Antibody recognition of SsrA-binding protein

The target was SsrA-binding protein from the Parcubacteria group: MKEYATNPKANFDYEILETVEAGLVLKGYEVKSIKTGKVSIKGSYVKIINGIPELIGATISPYQPSNMPETYDPQQTRKLLMSKKQINVLVGLSHSQGLTLIPLKLYENHHRVKLLVGVAKGKKKHDKRRSIKKKDLARARQRGITED

The starting antibody Fv, numbered sequentially along each chain, was: VH: QVQLTESGPGLVAPSQSLSITCTVSGFSLNFYQVHWVRQPPGKGLEWLVVIDLLDMKTYNSALKSRLSISKDNSKSQVFLKMNSLQTDDTAMYYCARGSTMQYWGQGTTLTVSS VL: DIELTQSPATLSVTPGDSVSLSCRASQSVDYYLHWYQQKSHESPRLLIKYATTLESGIPSRFSGSGSGTDFTLSINSVETEDFGMYFCQQYYLLRATFGGGTKLEIK

Folding the sequences together gives this model.
Amino acid sequence: MKEYATNPKANFDYEILETVEAGLVLKGYEVKSIKTGKVSIKGSYVKIINGIPELIGATISPYQPSNMPETYDPQQTRKLLMSKKQINVLVGLSHSQGLTLIPLKLYENHHRVKLLVGVAKGKKKHDKRRSIKKKDLARARQRGITED
Amino acid sequence: QVQLTESGPGLVAPSQSLSITCTVSGFSLNFYQVHWVRQPPGKGLEWLVVIDLLDMKTYNSALKSRLSISKDNSKSQVFLKMNSLQTDDTAMYYCARGSTMQYWGQGTTLTVSS
Amino acid sequence: DIELTQSPATLSVTPGDSVSLSCRASQSVDYYLHWYQQKSHESPRLLIKYATTLESGIPSRFSGSGSGTDFTLSINSVETEDFGMYFCQQYYLLRATFGGGTKLEIK
Repeated sequence: MKEYATNPKANFDYEILETVEAGLVLKGYEVKSIKTGKVSIKGSYVKIINGIPELIGATISPYQPSNMPETYDPQQTRKLLMSKKQINVLVGLSHSQGLTLIPLKLYENHHRVKLLVGVAKGKKKHDKRRSIKKKDLARARQRGITED
Repeated sequence: QVQLTESGPGLVAPSQSLSITCTVSGFSLNFYQVHWVRQPPGKGLEWLVVIDLLDMKTYNSALKSRLSISKDNSKSQVFLKMNSLQTDDTAMYYCARGSTMQYWGQGTTLTVSS
Repeated sequence: DIELTQSPATLSVTPGDSVSLSCRASQSVDYYLHWYQQKSHESPRLLIKYATTLESGIPSRFSGSGSGTDFTLSINSVETEDFGMYFCQQYYLLRATFGGGTKLEIK
């Protein structure tokens, strides 16, 4: 199994309650870019707009610019592949439970590019401050010196 | 309050099939994944299978050919089936809720013996 | 499949001691590693999720550290109620696996 991109800040910003796998609607040149490491899902999110689940804000940079359409937008929205039943479950989670859909990981499964989506809620400011302080102390100890 | 309760046959002969039910309350199977995990007497935990909130199913690769999982959201039940039982399938069988398995049932014992 | 190796297999301590339990993964699992406690005749209990996050209701003497392949569960000042089995579990992607466990017992 090959991993193409991660969202390392997701666990810092969100409490991840559940995870689900989704497919993506991608052009061949986008798949090539992803497989060569020209992809980032940092700062992206998933929304369901008019019943269509979309990955918004991910960057897929050209592998070779000459092989891309002239109008290609590296940050264009991409549709997720899932059934109507699956979409309805996620709509219920987004609206009735007040939860957010966060991209966690972009990877290959069964020779197809897949997205791991977290069903999450935002962390309170107090909880975020505790996480930051703990990480800062761990990094300082790992280096053997105190920073700032 | 979140509750999971396993129920099964207790004693089964070798080569037969297992059918165990996890009955849940305090949450909806539409919103949470459910895992099955077993523990042979005096041994560690072995993950078996998950069914997620989108009905995707993933199996322990070593046991895949013998396992199936299904659920009935209207009955709040998750079903585990295992075929071709052997004596080393003797274990406590648990169901657990969520990607982090934060809630567990009490377990049900399966003994495979002639 | 991702294998988890827990060490030591058994750890004998006196209440009040501070201890560290190791879990090593055969390949990177990023932060997708969870720690469970299991007391005799009980179901497992989630302690730490996502390597470092303390589960609600778990005493603060428990902490988790590490990422990637090397993870540690620490118990600061062990109490008598802490004796039992401890399991790490990875759920990096599609399939979960458990470590073999560490038995924490009274010396």

All structures and binding effects described here were computed rather than measured, and remain predictions however reasonable they seem.

The first design changed VH aspartate 52 to glutamate and VL tyrosine 31 to histidine. Asp52 had grazed target Thr19 and Val20, while Tyr31 had rested against target Asn11. The pair was predicted to be very harmful. No reliable binding arrangement emerged to show which change was responsible, and the starting sequence remained the working design.

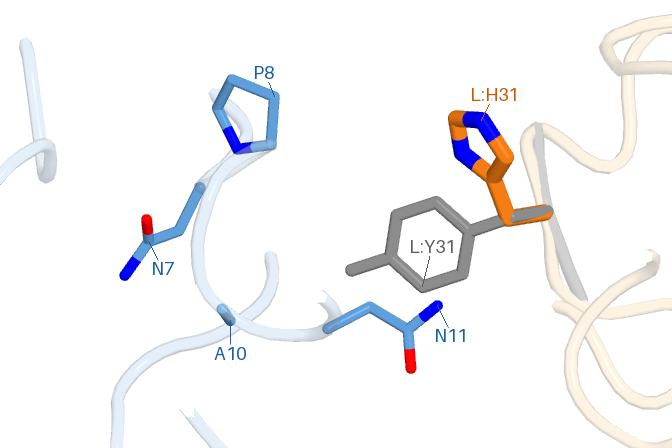
VL tyrosine 31 (gray) to histidine (orange), overlaid on the earlier pose, with target Asn7, Pro8, Ala10 and Asn11 in blue. Only one of the repeated predictions is pictured each time, with dashes for its possible hydrogen bonds; the text goes by what most predictions agree on, which may be fewer bonds.

The next design changed VH leucine 54 to tyrosine and VH serine 99 to lysine. Leu54, in CDR-H2, had nestled among target Val20, Gln86, Val89 and Leu90. Ser99, in CDR-H3, had hydrogen-bonded to target Glu18 and the Thr19 backbone. The result was expected to be a far weaker binder. Its placement was uncertain, but either larger side chain may have crowded a close-fitting site.

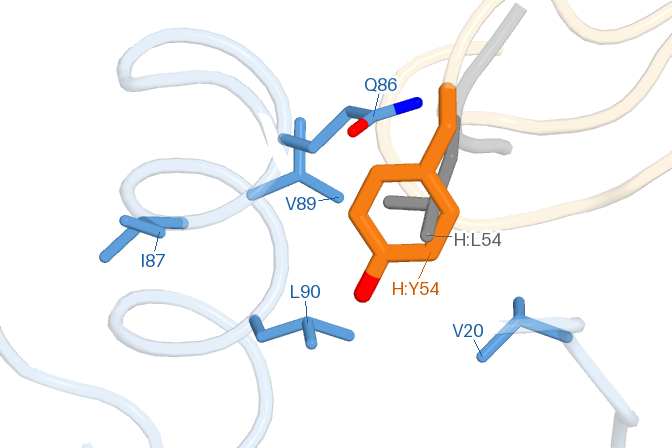
VH leucine 54 to tyrosine, overlaid near target Val20, Gln86, Val89 and Leu90.

VL tyrosine 92 to tryptophan was tried alone. This CDR-L3 tyrosine had lain against target Met1 and Lys105 and hydrogen-bonded to Glu3. The predicted effect was strongly negative. There were no dependable new contacts to inspect, though the missing hydroxyl and bulkier ring were plausible causes.

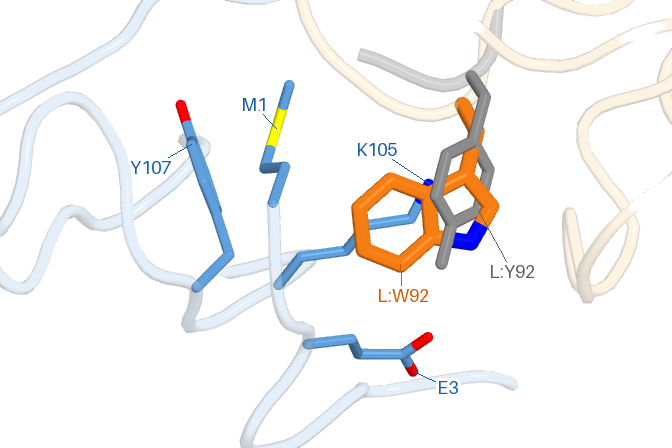
VL tyrosine 92 to tryptophan, with target Met1, Glu3, Lys105 and Tyr107.

Another design combined VH asparagine 30 to methionine with VH glutamine 102 to aspartate. Asn30, in CDR-H1, had only brushed target Val89, and Gln102, in CDR-H3, had made no lasting contact. This version was predicted to bind better and became the working design. Met30 still only brushed Val89, Asp102 found no steady partner, and VH Asp55 lost its salt bridge to target Lys85, so the contacts did not explain the gain.

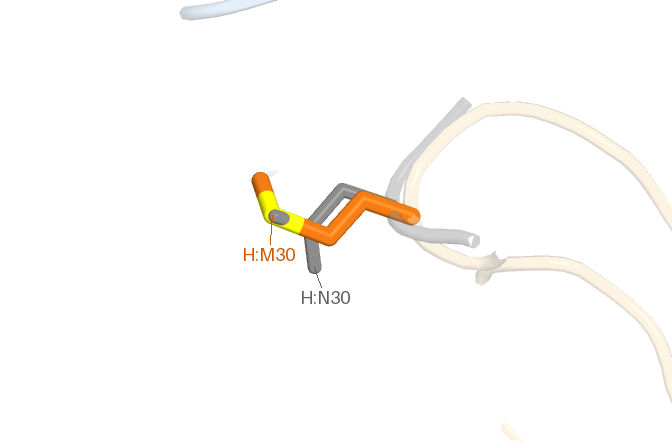
VH asparagine 30 to methionine, with no target residue near enough to draw.

VH glycine 98 to aspartate was then paired with VH serine 99 to glycine. Gly98 had lightly touched target Glu18, a hydrogen-bond partner of Ser99. Predicted binding was much worse, and the complex could not be modelled with confidence. Aspartate may have repelled Glu18, or glycine may have loosened the loop.

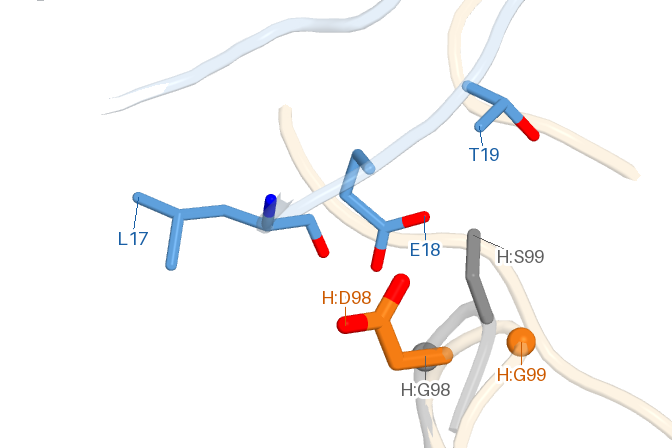
VH glycine 98 to aspartate and serine 99 to glycine, overlaid near target Leu17, Glu18 and Thr19.

In CDR-H2, VH aspartate 52 to leucine accompanied VH leucine 54 to lysine. Asp52 had skimmed target Thr19 through Glu21, and Leu54 had occupied the patch around target Val20, Val89 and Leu90. These changes were predicted to do substantial harm. No trustworthy structure resulted, but burying a charge among those nonpolar side chains would probably be costly.

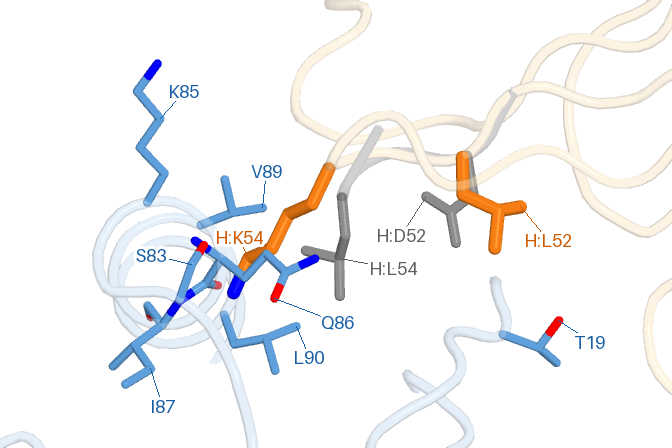
VH aspartate 52 to leucine and leucine 54 to lysine, overlaid near target Thr19, Gln86, Val89 and Leu90.

The following design changed VH glutamine 33 to tyrosine and VH aspartate 52 to methionine. Gln33, in CDR-H1, had hydrogen-bonded to target Glu18 and the Thr19 backbone, on the strand that Asp52 skimmed. A much weaker binder was expected. The model gave no clear arrangement, though a rigid ring may have fitted poorly against that strand.

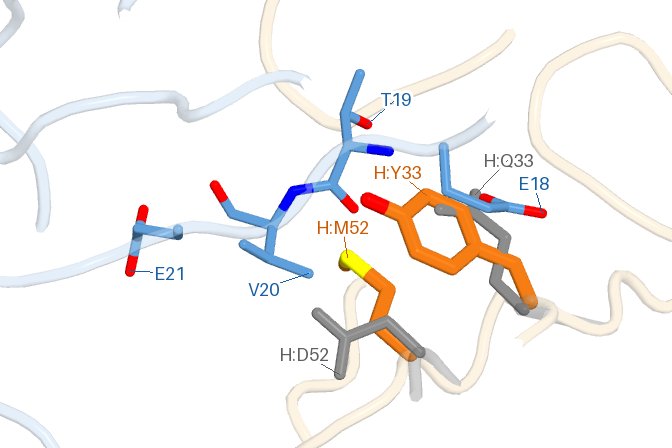
VH glutamine 33 to tyrosine and aspartate 52 to methionine, overlaid near target Glu18 through Glu21.

VH glycine 98 to serine, by itself, altered a position in slight contact with target Glu18. It was predicted to be harmless but of no clear benefit, and was not kept. Ser98 grazed target Leu17 and Glu18. VH Ser99 gained a hydrogen bond to the target's Leu17 backbone but lost its side-chain bonds to Glu18 and Thr19, while VH Tyr32 no longer lay against Glu18. Gains and losses may have cancelled.

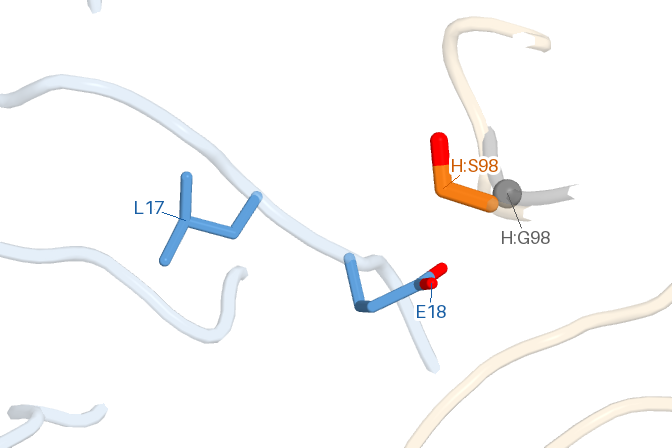
VH glycine 98 to serine, with target Leu17 and Glu18.

In CDR-L3, VL tyrosine 92 to aspartate came with VL leucine 93 to methionine. Tyr92 had packed against and hydrogen-bonded to target Glu3 and Lys105, and Leu93 had touched target Met1, Tyr107 and Leu116. The predicted effect was negative. Asp92 now lay against target Met1, Met93 reached target Thr19, Val20 and Leu116, and VH lost hydrogen bonds to the Thr19 backbone. New VL contacts elsewhere apparently did not compensate.

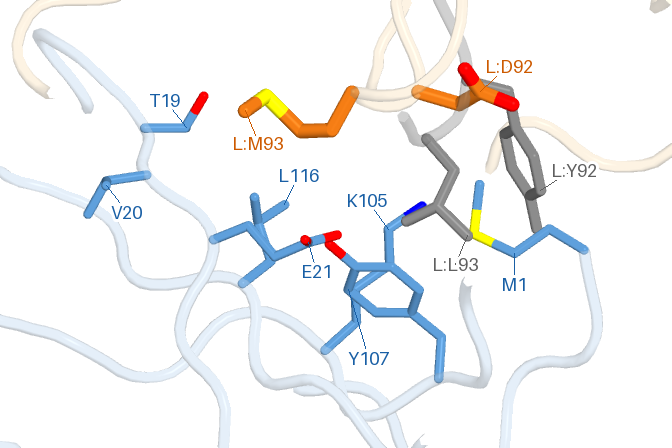
VL tyrosine 92 to aspartate and leucine 93 to methionine, with target Met1, Thr19, Val20, Lys105 and Leu116.

VH leucine 53 to glutamate was tested with VH serine 99 to arginine. Leu53 had covered target Val20 and Val89, while Ser99 had bonded to target Glu18 and Thr19. The design was predicted to bind far worse and had no well-defined pose. Glutamate probably suited the nonpolar surface poorly, and arginine may have been too long despite carrying a charge complementary to Glu18.

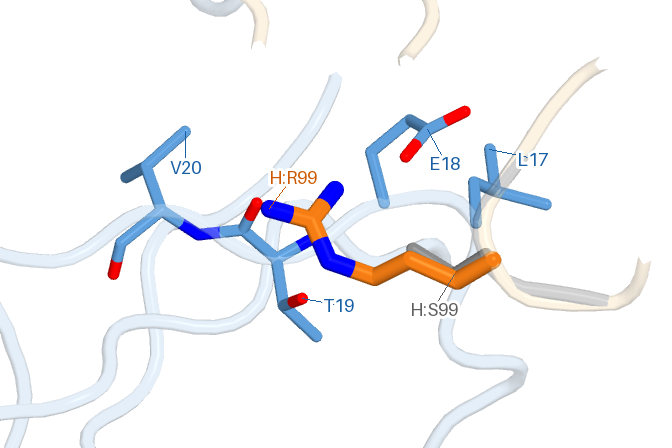
VH serine 99 to arginine, overlaid near target Leu17 through Val20.

Next came VH leucine 54 to tyrosine with VL tyrosine 50 to isoleucine. Leu54 had filled its largely hydrophobic site, and Tyr50, in CDR-L2, had leaned on target Asn11 and Ile16, hydrogen-bonding to the latter's backbone. The combination was predicted to be severely harmful, and its contacts were uncertain. Crowding at position 54 was again possible, as was a penalty for losing the ring and hydroxyl of Tyr50.

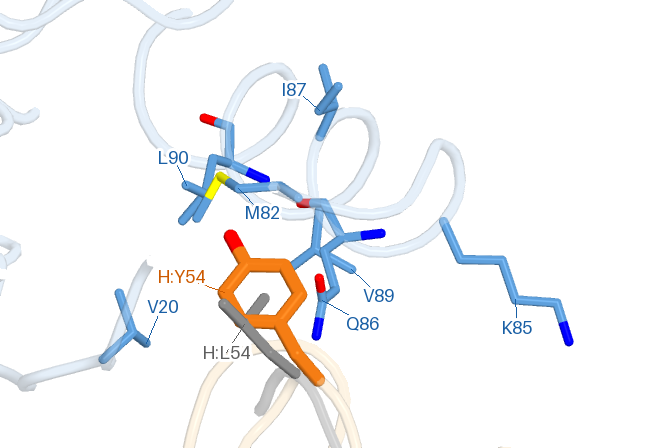
VH leucine 54 to tyrosine, overlaid near target Val20, Met82, Gln86, Val89 and Leu90.

A further design changed VL tyrosine 92 to leucine and VL leucine 93 to valine. Together the old residues had spanned target Met1, Glu3, Lys105, Tyr107 and Leu116. A large negative effect was predicted, with no convincing bound structure. Leucine could not supply the hydroxyl bond to Glu3, and valine may have had too little reach.

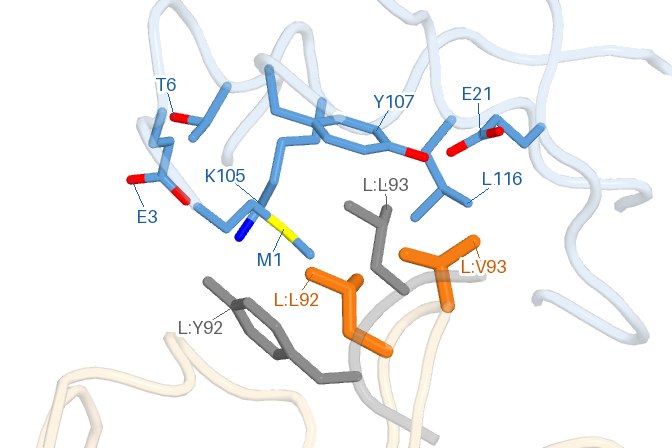
VL tyrosine 92 to leucine and leucine 93 to valine, with target Met1, Glu3, Lys105, Tyr107 and Leu116.

VH glycine 98 to serine reappeared alongside VH serine 99 to alanine. Gly98 had skirted target Glu18, and the Ser99 side chain had bonded to Glu18 and the Thr19 backbone. The pair was predicted to be helpful and entered the working design. Ser98 made only glancing contact, while Ala99 packed against Glu18 and kept a backbone hydrogen bond to it. Since Ser98 alone had been neutral, alanine appeared to make the difference in this setting, perhaps by fitting closely without a hydroxyl that had to shed water.

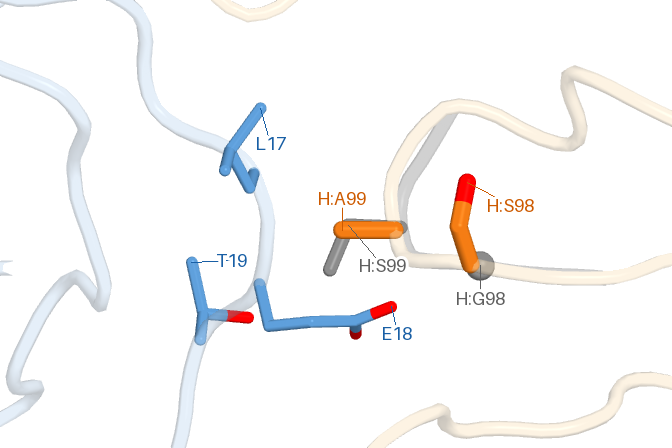
VH glycine 98 to serine and serine 99 to alanine, with target Leu17, Glu18 and Thr19.

VH glutamine 33 to serine followed. Gln33 had pressed against target Glu18 and hydrogen-bonded to it and to the Thr19 backbone. This design was expected to be a stronger binder, and the change was kept. Ser33 bonded to Glu18 through both side chain and backbone. New packing joined VH Leu53 to target Glu18, VH Leu54 to target Met82 and VL Leu94 to target Val20, suggesting that the shorter residue let neighbouring loops settle closer.

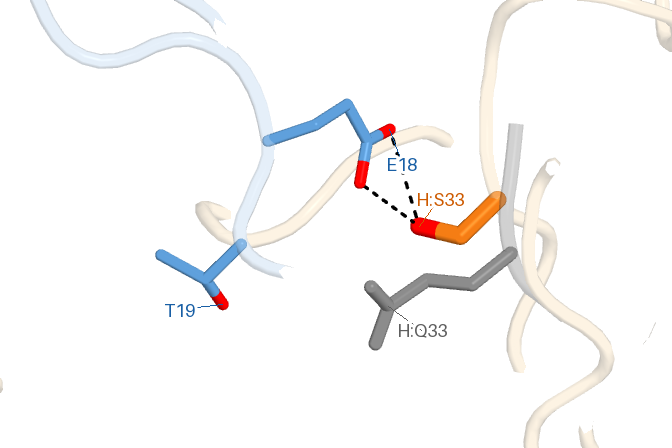
VH glutamine 33 to serine, with target Glu18 and Thr19.

The best design overall, predicted to bind far better than the start and modelled with a confident interface, carried VH Met30, Ser33, Ser98, Ala99 and Asp102 with VL unchanged: VH: QVQLTESGPGLVAPSQSLSITCTVSGFSLMFYSVHWVRQPPGKGLEWLVVIDLLDMKTYNSALKSRLSISKDNSKSQVFLKMNSLQTDDTAMYYCARSATMDYWGQGTTLTVSS VL: DIELTQSPATLSVTPGDSVSLSCRASQSVDYYLHWYQQKSHESPRLLIKYATTLESGIPSRFSGSGSGTDFTLSINSVETEDFGMYFCQQYYLLRATFGGGTKLEIK

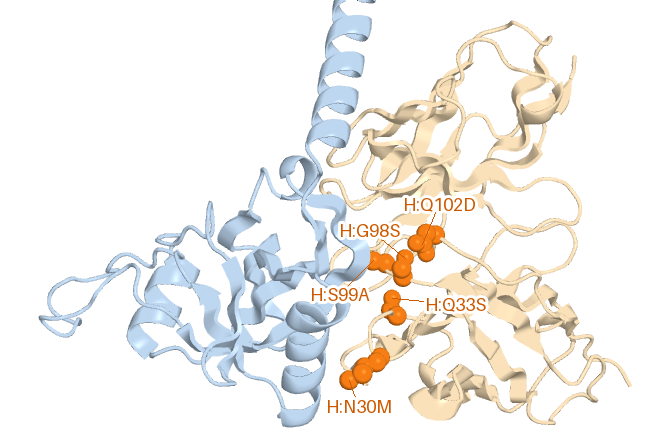
The final complex, with the target pale blue, the binder pale orange and the changed side chains as orange spheres.

The predictions favored small residues around target Glu18: serine at VH 33 and alanine at VH 99, each offering it a backbone hydrogen bond. They favored retaining VH Leu53 and Leu54 on the hydrophobic surface around target Val20 and Val89. In VL, the favored designs kept the ring and hydroxyl of Tyr92 at target Glu3 and Lys105, the nonpolar Leu93 at target Met1 and Tyr107, and Tyr50 at target Asn11 and Ile16. The predictions argued against tryptophan at VL 92 and, less certainly because those changes came in pairs, against charge at VH 53, 54 or 98, tyrosine at VH 33 or 54, glycine or long basic residues at VH 99, and replacing VH Asp52.